User: Which surface of the DUF1344 domain-containing protein from Sinorhizobium does this nanobody cover?

Target sequence: MSTFVKSTVLAVFIGFGAGAASAATVSGTIEHVYPRHHTIMLNDHLFRMSTRAFDSARMRRGEAVRVTYHWRHGHRWATEIRSV

Starting nanobody: QVQLVESVGGLVQPGDSLRLSCAASGPSFSEYAMAWFRQVPGKEREFVSHILTSGRTRYADSVEGRFTISRDSAKRTVYLQMNTLAPEDTAAYYCAAGYKVFSGGGFKFEVESWGQGTLVTVSS

Folding the sequences together gives this model.
């Protein structure tokens, strides 16, 4: 999808060892959906999300998506999922 | 940006059916999800339905089971079949092109282009 070309970096703290979290964006095709854990696999990585986002998204294996996420407690936490 | 023009709406009786169409012109129709929204005067524009490029659909709870969205890529047209119309369905209906977004706040359809709207009136 040519329309998904931009990544957003929300914050980087200069001079700190563990800086502020920043968001990353990846695109791909959903490989697996794990409903009990509100999780999908995309590009061989797991992405978790809130119950509300997961239930509302109604995602399927094979769907092309663009996911915005940040690291949270050792997981990729999806904050936005975009598709057409 | 894609240009969108809705068909003429109408005045109908409760229980009637009406089919709206939305003709698209300009670039990139096949690269958009398509949607219908509606607006009652004095209220916020509300989501009615969308259809993805894959053909997958989604409906607002208030219309599910009564309304059907479809798209025809060859004709560059999106349709809304509205069955069992009731007075609460009276609104200006807008075709939209954009994309589906899910976040911590739930579902949102982000619109890149709007049609001009068409009035549907269901008599009370």
């Amino acid at each position: 999808m040519s329309t998904f070309v931009k990544s957003t970096v929300l914050a980087v703290f200069i001079g700190f060892g563990a800086g502020a979290a920043s968001a990353a964006t990846v695109s791909g095709t959903i490989e697996h959906v794990y409903p009990r854990h509100h999780t999908i696999m995309l590009n061989d990585h797991l992405f978790r999300m809130s119950t509300r986002a997961f239930d509302s998204a109604r995602m399927r294996r094979g769907e092309a998506v663009r996911v915005t996420y940040h690291w949270r407690h050792g997981h990729r936490w999806a904050t936005e999922i975009r598709s057409v | 940006q894609v240009q969108l023009v809705e068909s003429v709406g109408g005045l109908v009786q409760p229980g009637d059916s009406l089919r709206l169409s939305c003709a698209a012109s300009g670039p990139s129709f096949s690269e958009y999800a398509m949607a219908w929204f509606r607006q009652v005067p004095g209220k916020e524009r509300e989501f009615v339905s969308h259809i993805l490029t894959s053909g997958r659909t989604r409906y607002a709870d208030s219309v599910e089971g009564r309304f059907t969205i479809s798209r025809d890529s060859a004709k560059r047209t999106v349709y809304l079949q509205m069955n069992t119309l009731a007075p609460e369905d009276t609104a200006a209906y807008y075709c939209a092109a954009g994309y589906k977004v899910f976040s911590g706040g739930g579902f949102k359809f982000e619109v890149e282009s709007w049609g001009q709207g068409t009035l549907v009136t269901v008599s009370s």

Model: It covers the target's last strand, around E80 to S83, and the V84 that ends the chain. It also reaches a helix bearing S56 and A57, and the nearby R58, R60 and E63. Numbering is sequential along each chain, with no antibody scheme. All structures and binding effects here are computed, and none is measured. Each mutant is compared with the reference, the best design so far.

User: Is G104->V + F107->L something I'd regret ordering, binding-wise?

Model: Not really; predicted binding is about unchanged. In CDR3, G104 skims target S50, R52 and T79, while valine skims only T79. Either side chain at 107 just grazes target S56. Binder Y99 and S103 gain contact with target V84 and E80, to no net benefit, so the starting design remains the reference.

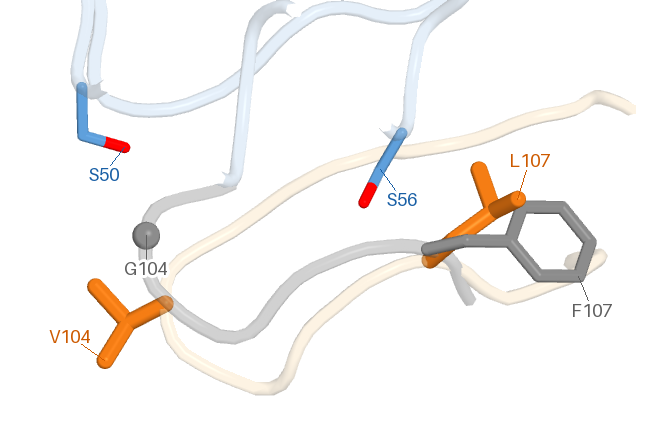
G104->V + F107->L near target S50 and S56, with old side chains in gray, new ones in orange and target residues in blue. Here and below, any dashes link polar atoms that lie close in one sampled model; the discussion ignores those that don't recur across predictions.

User: What's the predicted effect of Y99->V on binding?

Model: Positive. The CDR3 tyrosine rests against target R82; valine keeps that contact and adds target V84. A small, branched hydrophobic side chain may fit the end of this strand better than a long ring. This mutant becomes the reference.

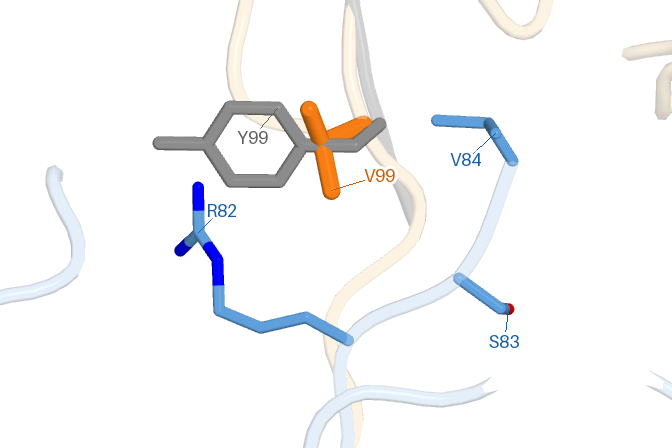
Y99->V beside target R82, S83 and V84, with the old binder laid onto the new pose.

User: Categorise F109->D: affinity-enhancing, affinity-reducing or affinity-neutral.

Model: Strongly affinity-reducing in the prediction. F109 has no lasting contact with the target, yet the mutant cannot be placed reliably. Contacts don't explain this; perhaps the ring supports the CDR3 fold in a way a charged aspartate cannot. F109 stays.

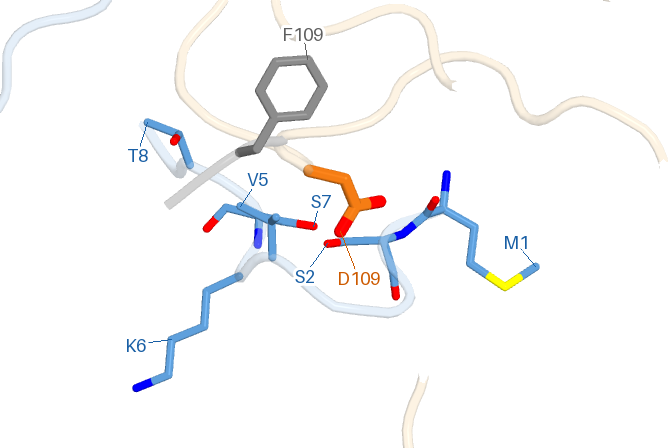
F109->D laid onto the earlier pose, with target M1, S2 and V5 to T8.

User: Would I regret ordering E110->Y?

Model: Probably; predicted binding gets worse. E110 in CDR3 forms a salt bridge with target R82, whereas the uncharged tyrosine finds no consistent partner. Losing the charge pair is the likely cost, so glutamate stays.

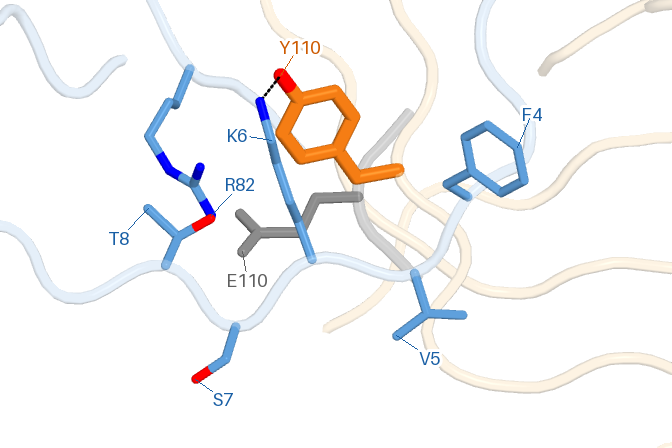
E110->Y with target R82 and F4 to T8.

User: What does G104->S + K108->R do to predicted binding?

Model: Improves it. Like glycine, S104 brushes target R52 and T79, and it adds light contact with target S50 and A53. K108 has no regular partner, but arginine forms a salt bridge with target E80, despite lying near the positive target R82. That bridge may help, though neither substitution is tested alone. Both enter the reference.

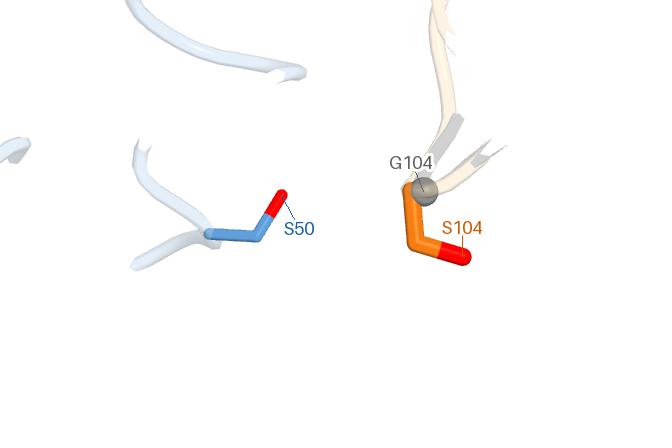
G104->S beside target S50.

User: How would you categorise T53->N?

Model: Affinity-neutral, as modelled. Both threonine and asparagine at this CDR2 position lie against target V84 and hydrogen-bond to its backbone, through main chain and side chain. The interactions are preserved, and the reference keeps threonine.

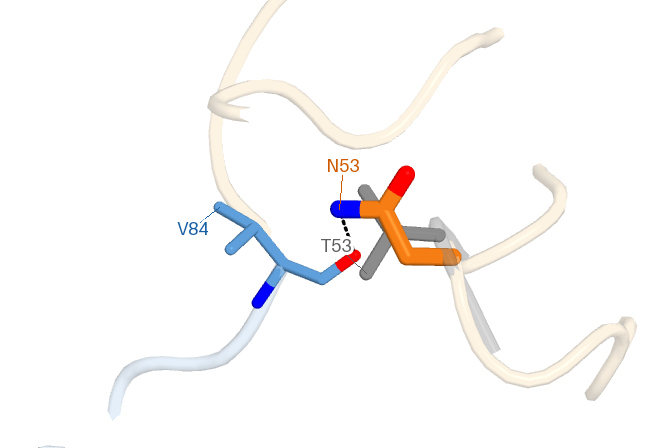
T53->N beside target V84.

User: Is T53->V an order I'd regret?

Model: Not really; computed binding stays about level. Valine has threonine's shape without the hydroxyl, so it loses the side-chain hydrogen bond to target V84 but keeps the backbone bond and the packing. The hydroxyl therefore seems dispensable. The reference is unchanged.

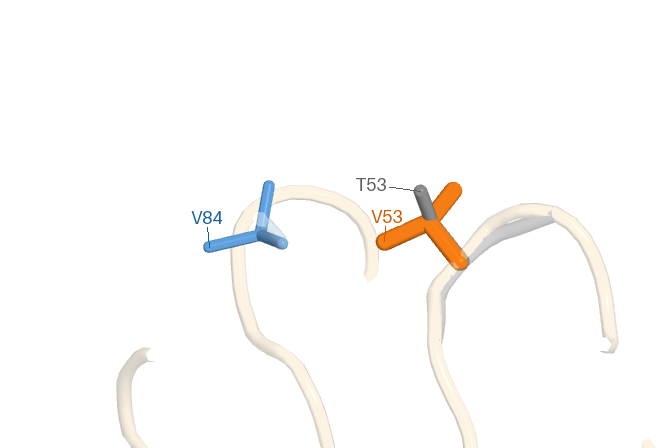
T53->V beside target V84, with the old binder laid onto the new pose.

User: What's the expected effect of S104->N on binding?

Model: Neutral. Serine's glancing contacts with target S50, R52, A53 and T79 give way to a hydrogen bond from asparagine to target S50. At the rim of the interface, such a bond may be worth little more than one to water. Serine stays.

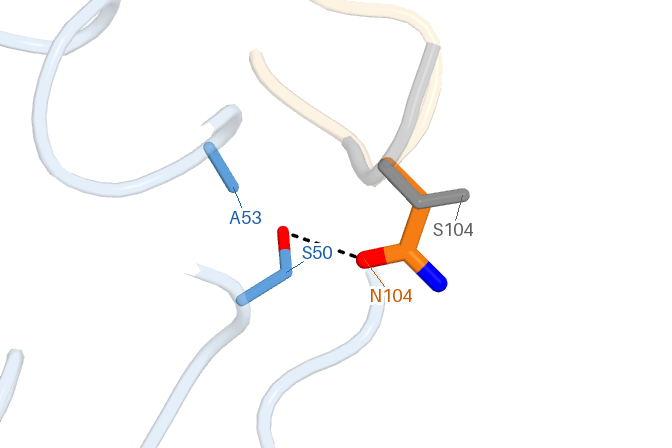
S104->N near target S50 and A53.

User: Which category does F102->L fall into?

Model: Affinity-reducing, by prediction. F102 in CDR3 sits against target S56 and A57 and shares a backbone hydrogen bond with target I81. Leucine keeps these and adds packing with target M59 and I81, while binder R58 settles against target R58. The longer contact list doesn't explain the decline, and leucine is not adopted.

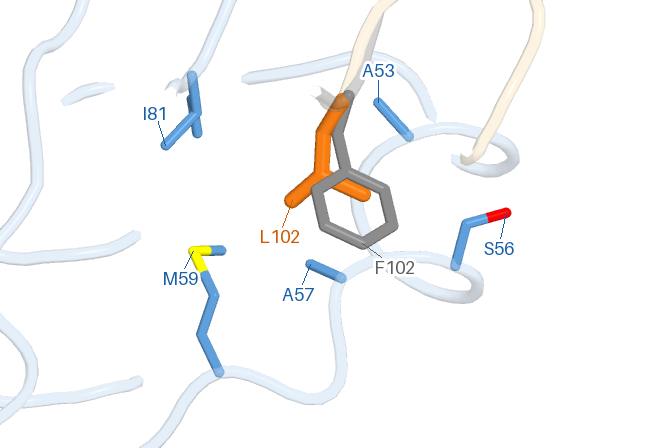
F102->L among target A53, S56, A57, M59 and I81.

User: Would G105->N be a regrettable order?

Model: Not really; predicted binding hardly moves. G105 in CDR3 grazes target R52, and the mutant hydrogen-bonds to that residue through the backbone of N105. The new side chain itself appears to add little, and glycine stays.

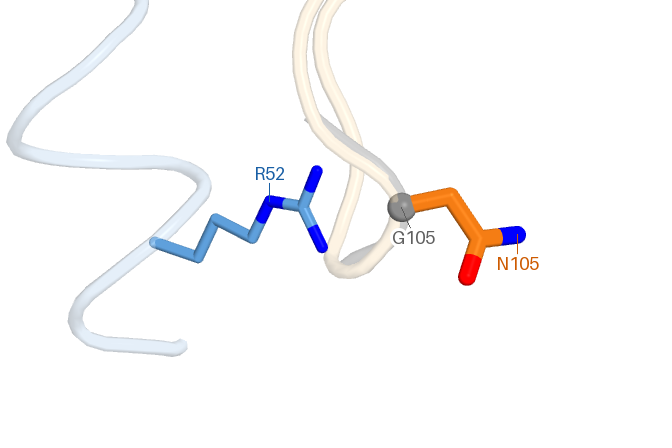
G105->N beside target R52.

User: What's the modelled effect of G106->N + R108->A?

Model: Strongly negative. G106 lightly touches target R52 and S56, and R108 pairs with target E80. In the mutant the nanobody sits differently, with N106 skimming target S2 and F4, and A108 against target F4. Losing glycine's flexibility, the salt bridge or both could be responsible. Neither substitution is kept.

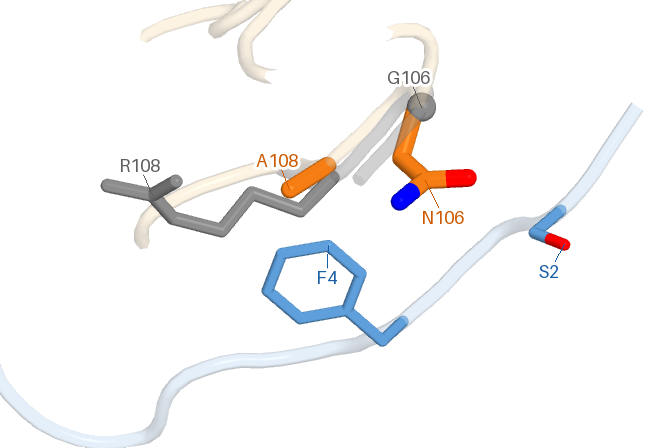
G106->N + R108->A near target S2 and F4, with the old binder laid onto the new pose.

User: Categorise E31->S + A33->P for me.

Model: Sharply affinity-reducing in the model. In CDR1, E31 brushes target V84 and A33 nestles against it; the mutant has no dependable binding arrangement. Proline lacks a backbone NH and might distort the base of the loop, but its effect cannot be separated from the serine's. Both are discarded.

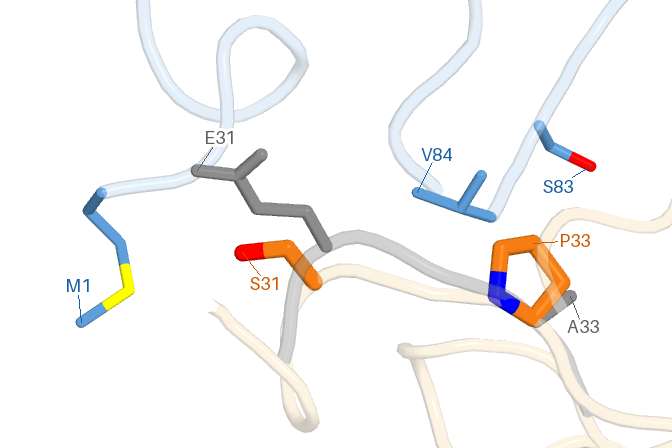
E31->S + A33->P laid onto the earlier pose, with target M1, S83 and V84.

User: Would I be sorry to order V101->E + G105->T?

Model: Probably; predicted binding gets much worse. V101 in CDR3 lies against target E80 and R82. Glutamate still touches both and forms a salt bridge with R82, but puts negative charge beside E80, which loses its bridge to binder R108. T105 turns a faint contact with target R52 into a hydrogen bond from its backbone. Repulsion is a plausible cause, though threonine may contribute. The reference stands.

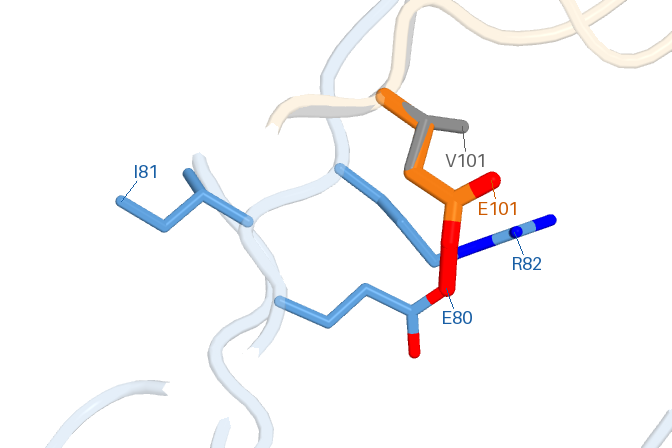
V101->E beside target E80, I81 and R82.

User: What's the predicted effect of F102->I?

Model: Positive, and strongly so. Isoleucine retains phenylalanine's contacts with target S56 and A57 and the backbone bond to target I81, and adds target A53. Binder R58 also meets target R58, as it does in the leucine mutant. Since leucine is equally large and fares worse, shape probably matters: branching next to the backbone favors an extended conformation and may fit this spot between helix and strand. This is the new reference.

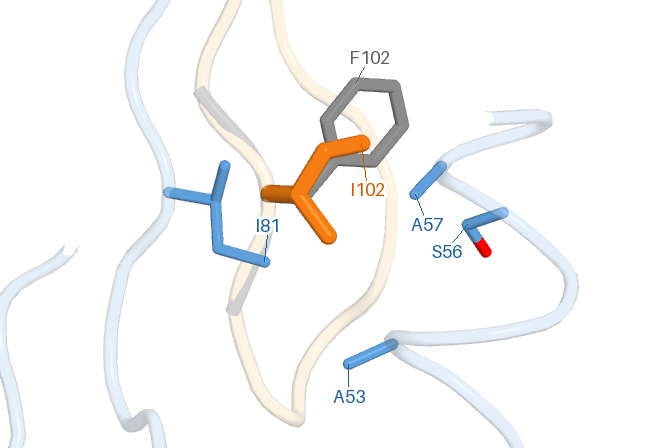
F102->I among target A53, S56, A57 and I81.

User: Where does R58->N fall among the three categories?

Model: It is predicted to be affinity-reducing. Binder R58, in CDR2, hydrogen-bonds to the backbone of target S56 and lies along target R58 despite their like charges. Asparagine touches and hydrogen-bonds to target R58 but misses the S56 backbone, and binder I102 also loses contact with that serine. Arginine's reach seems to matter, so it stays.

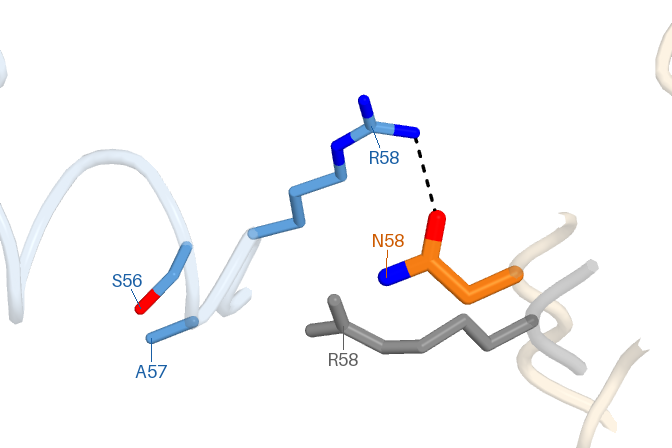
Binder R58->N near target S56, A57 and R58.

User: Is I102->W something I'd regret ordering?

Model: Probably; computed binding is far worse. Tryptophan keeps isoleucine's contacts and spreads onto target T79, E80 and I81, but the nanobody moves to a different position. The double ring is presumably too bulky for the original fit. Isoleucine stays.

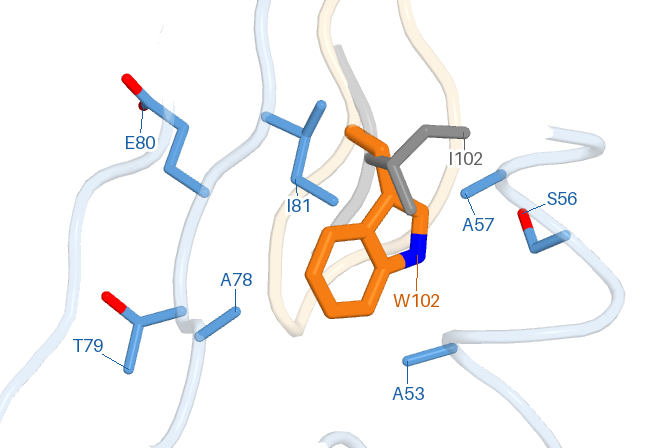
I102->W among target A53, S56, A57 and A78 to I81.

User: What does R56->K do to expected binding?

Model: Weakens it. Binder R56, in CDR2, rests against the like-charged target R60 and forms a salt bridge with target E63. Lysine remains beside R60 but loses the bridge, apparently keeping the repulsion without the compensation. Arginine is retained.

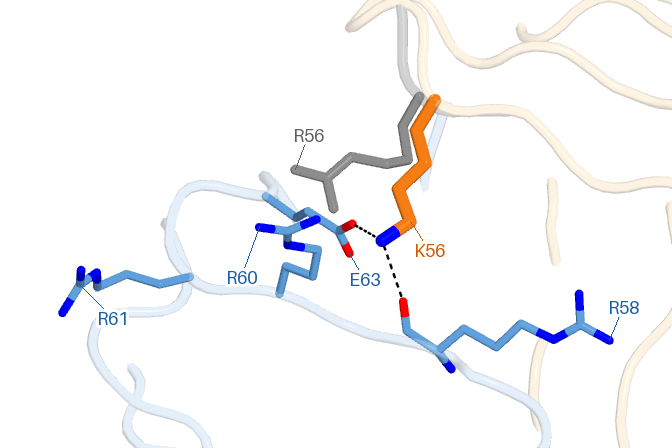
Binder R56->K near target R58, R60, R61 and E63.

User: And the category for R58->A?

Model: Affinity-reducing, according to the prediction. Alanine gives up both the hydrogen bond to the target S56 backbone and the packing with target R58. As with asparagine, removing the like charge does not seem to repay the lost reach. The reference keeps arginine.

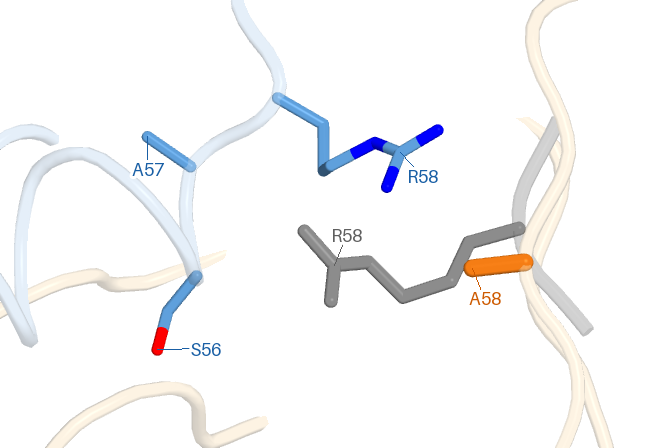
Binder R58->A near target S56, A57 and R58.

User: Would I regret an order for V101->Y?

Model: Probably; predicted binding drops steeply. Tyrosine touches target E80 and R82 as valine does, but binder E110 loses its salt bridge with R82, and binder R108 no longer lies near that arginine. The backbone of binder G105 gains a hydrogen bond to target R52. The ring may crowd the charged residues around this strand, so valine stays.

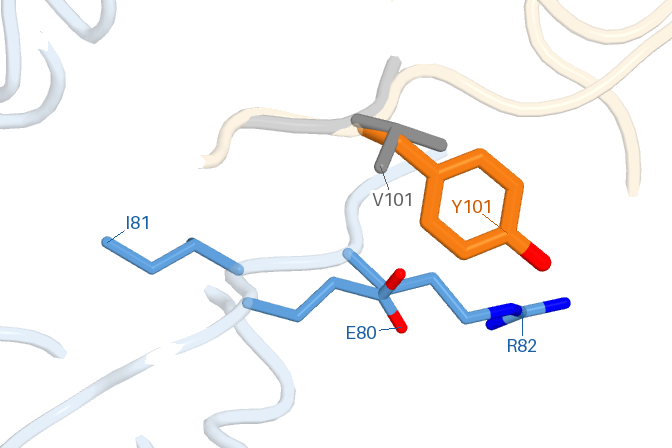
V101->Y beside target E80, I81 and R82.

User: Which design comes out best overall?

Model: The one carrying Y99->V + F102->I + G104->S + K108->R. It is predicted to bind far better than the start, with a confidently modelled interface.

Final sequence: QVQLVESVGGLVQPGDSLRLSCAASGPSFSEYAMAWFRQVPGKEREFVSHILTSGRTRYADSVEGRFTISRDSAKRTVYLQMNTLAPEDTAAYYCAAGVKVISSGGFRFEVESWGQGTLVTVSS

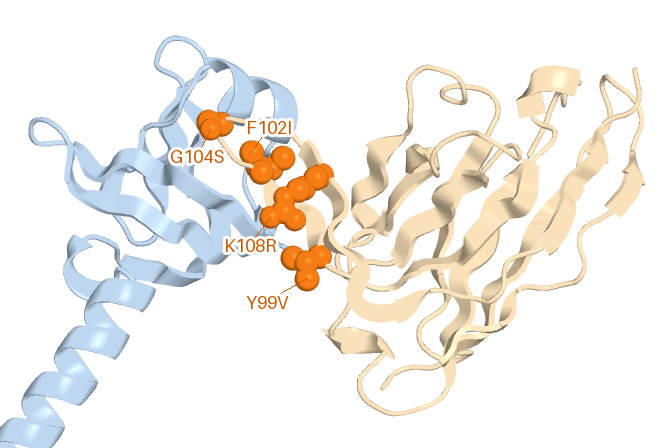
The whole final complex, with the target in pale blue, the binder in pale orange and side chains that differ from the start as orange spheres.

User: What does this target want from a binder?

Model: The predictions favor a CDR3 that runs along the target's last strand, with backbone hydrogen bonds from binder K100 and I102 to target S83 and I81. Compact, beta-branched hydrophobic side chains suit this stretch: valine at 99 and 101, and especially isoleucine at 102. Binder A33, L52 and T53 surround target V84, and position 53 also accepts asparagine or valine.

Around that core, they favor binder E110 for target R82, R56 for target E63, and R58 for the backbone of target S56. S104 and R108 help as a pair, although the R108 bridge to target E80 is not evident in the final model. Extra hydrogen bonds from 104 or 105 bring no clear gain.

They disfavor large rings at 99, 101 and 102, leucine at 102, lysine at 56, short side chains at 58 and aspartate in place of F109. Glutamate at 101, proline at 33 and alanine at 108 also call for caution, though each fares badly only in mutants that carry a second substitution.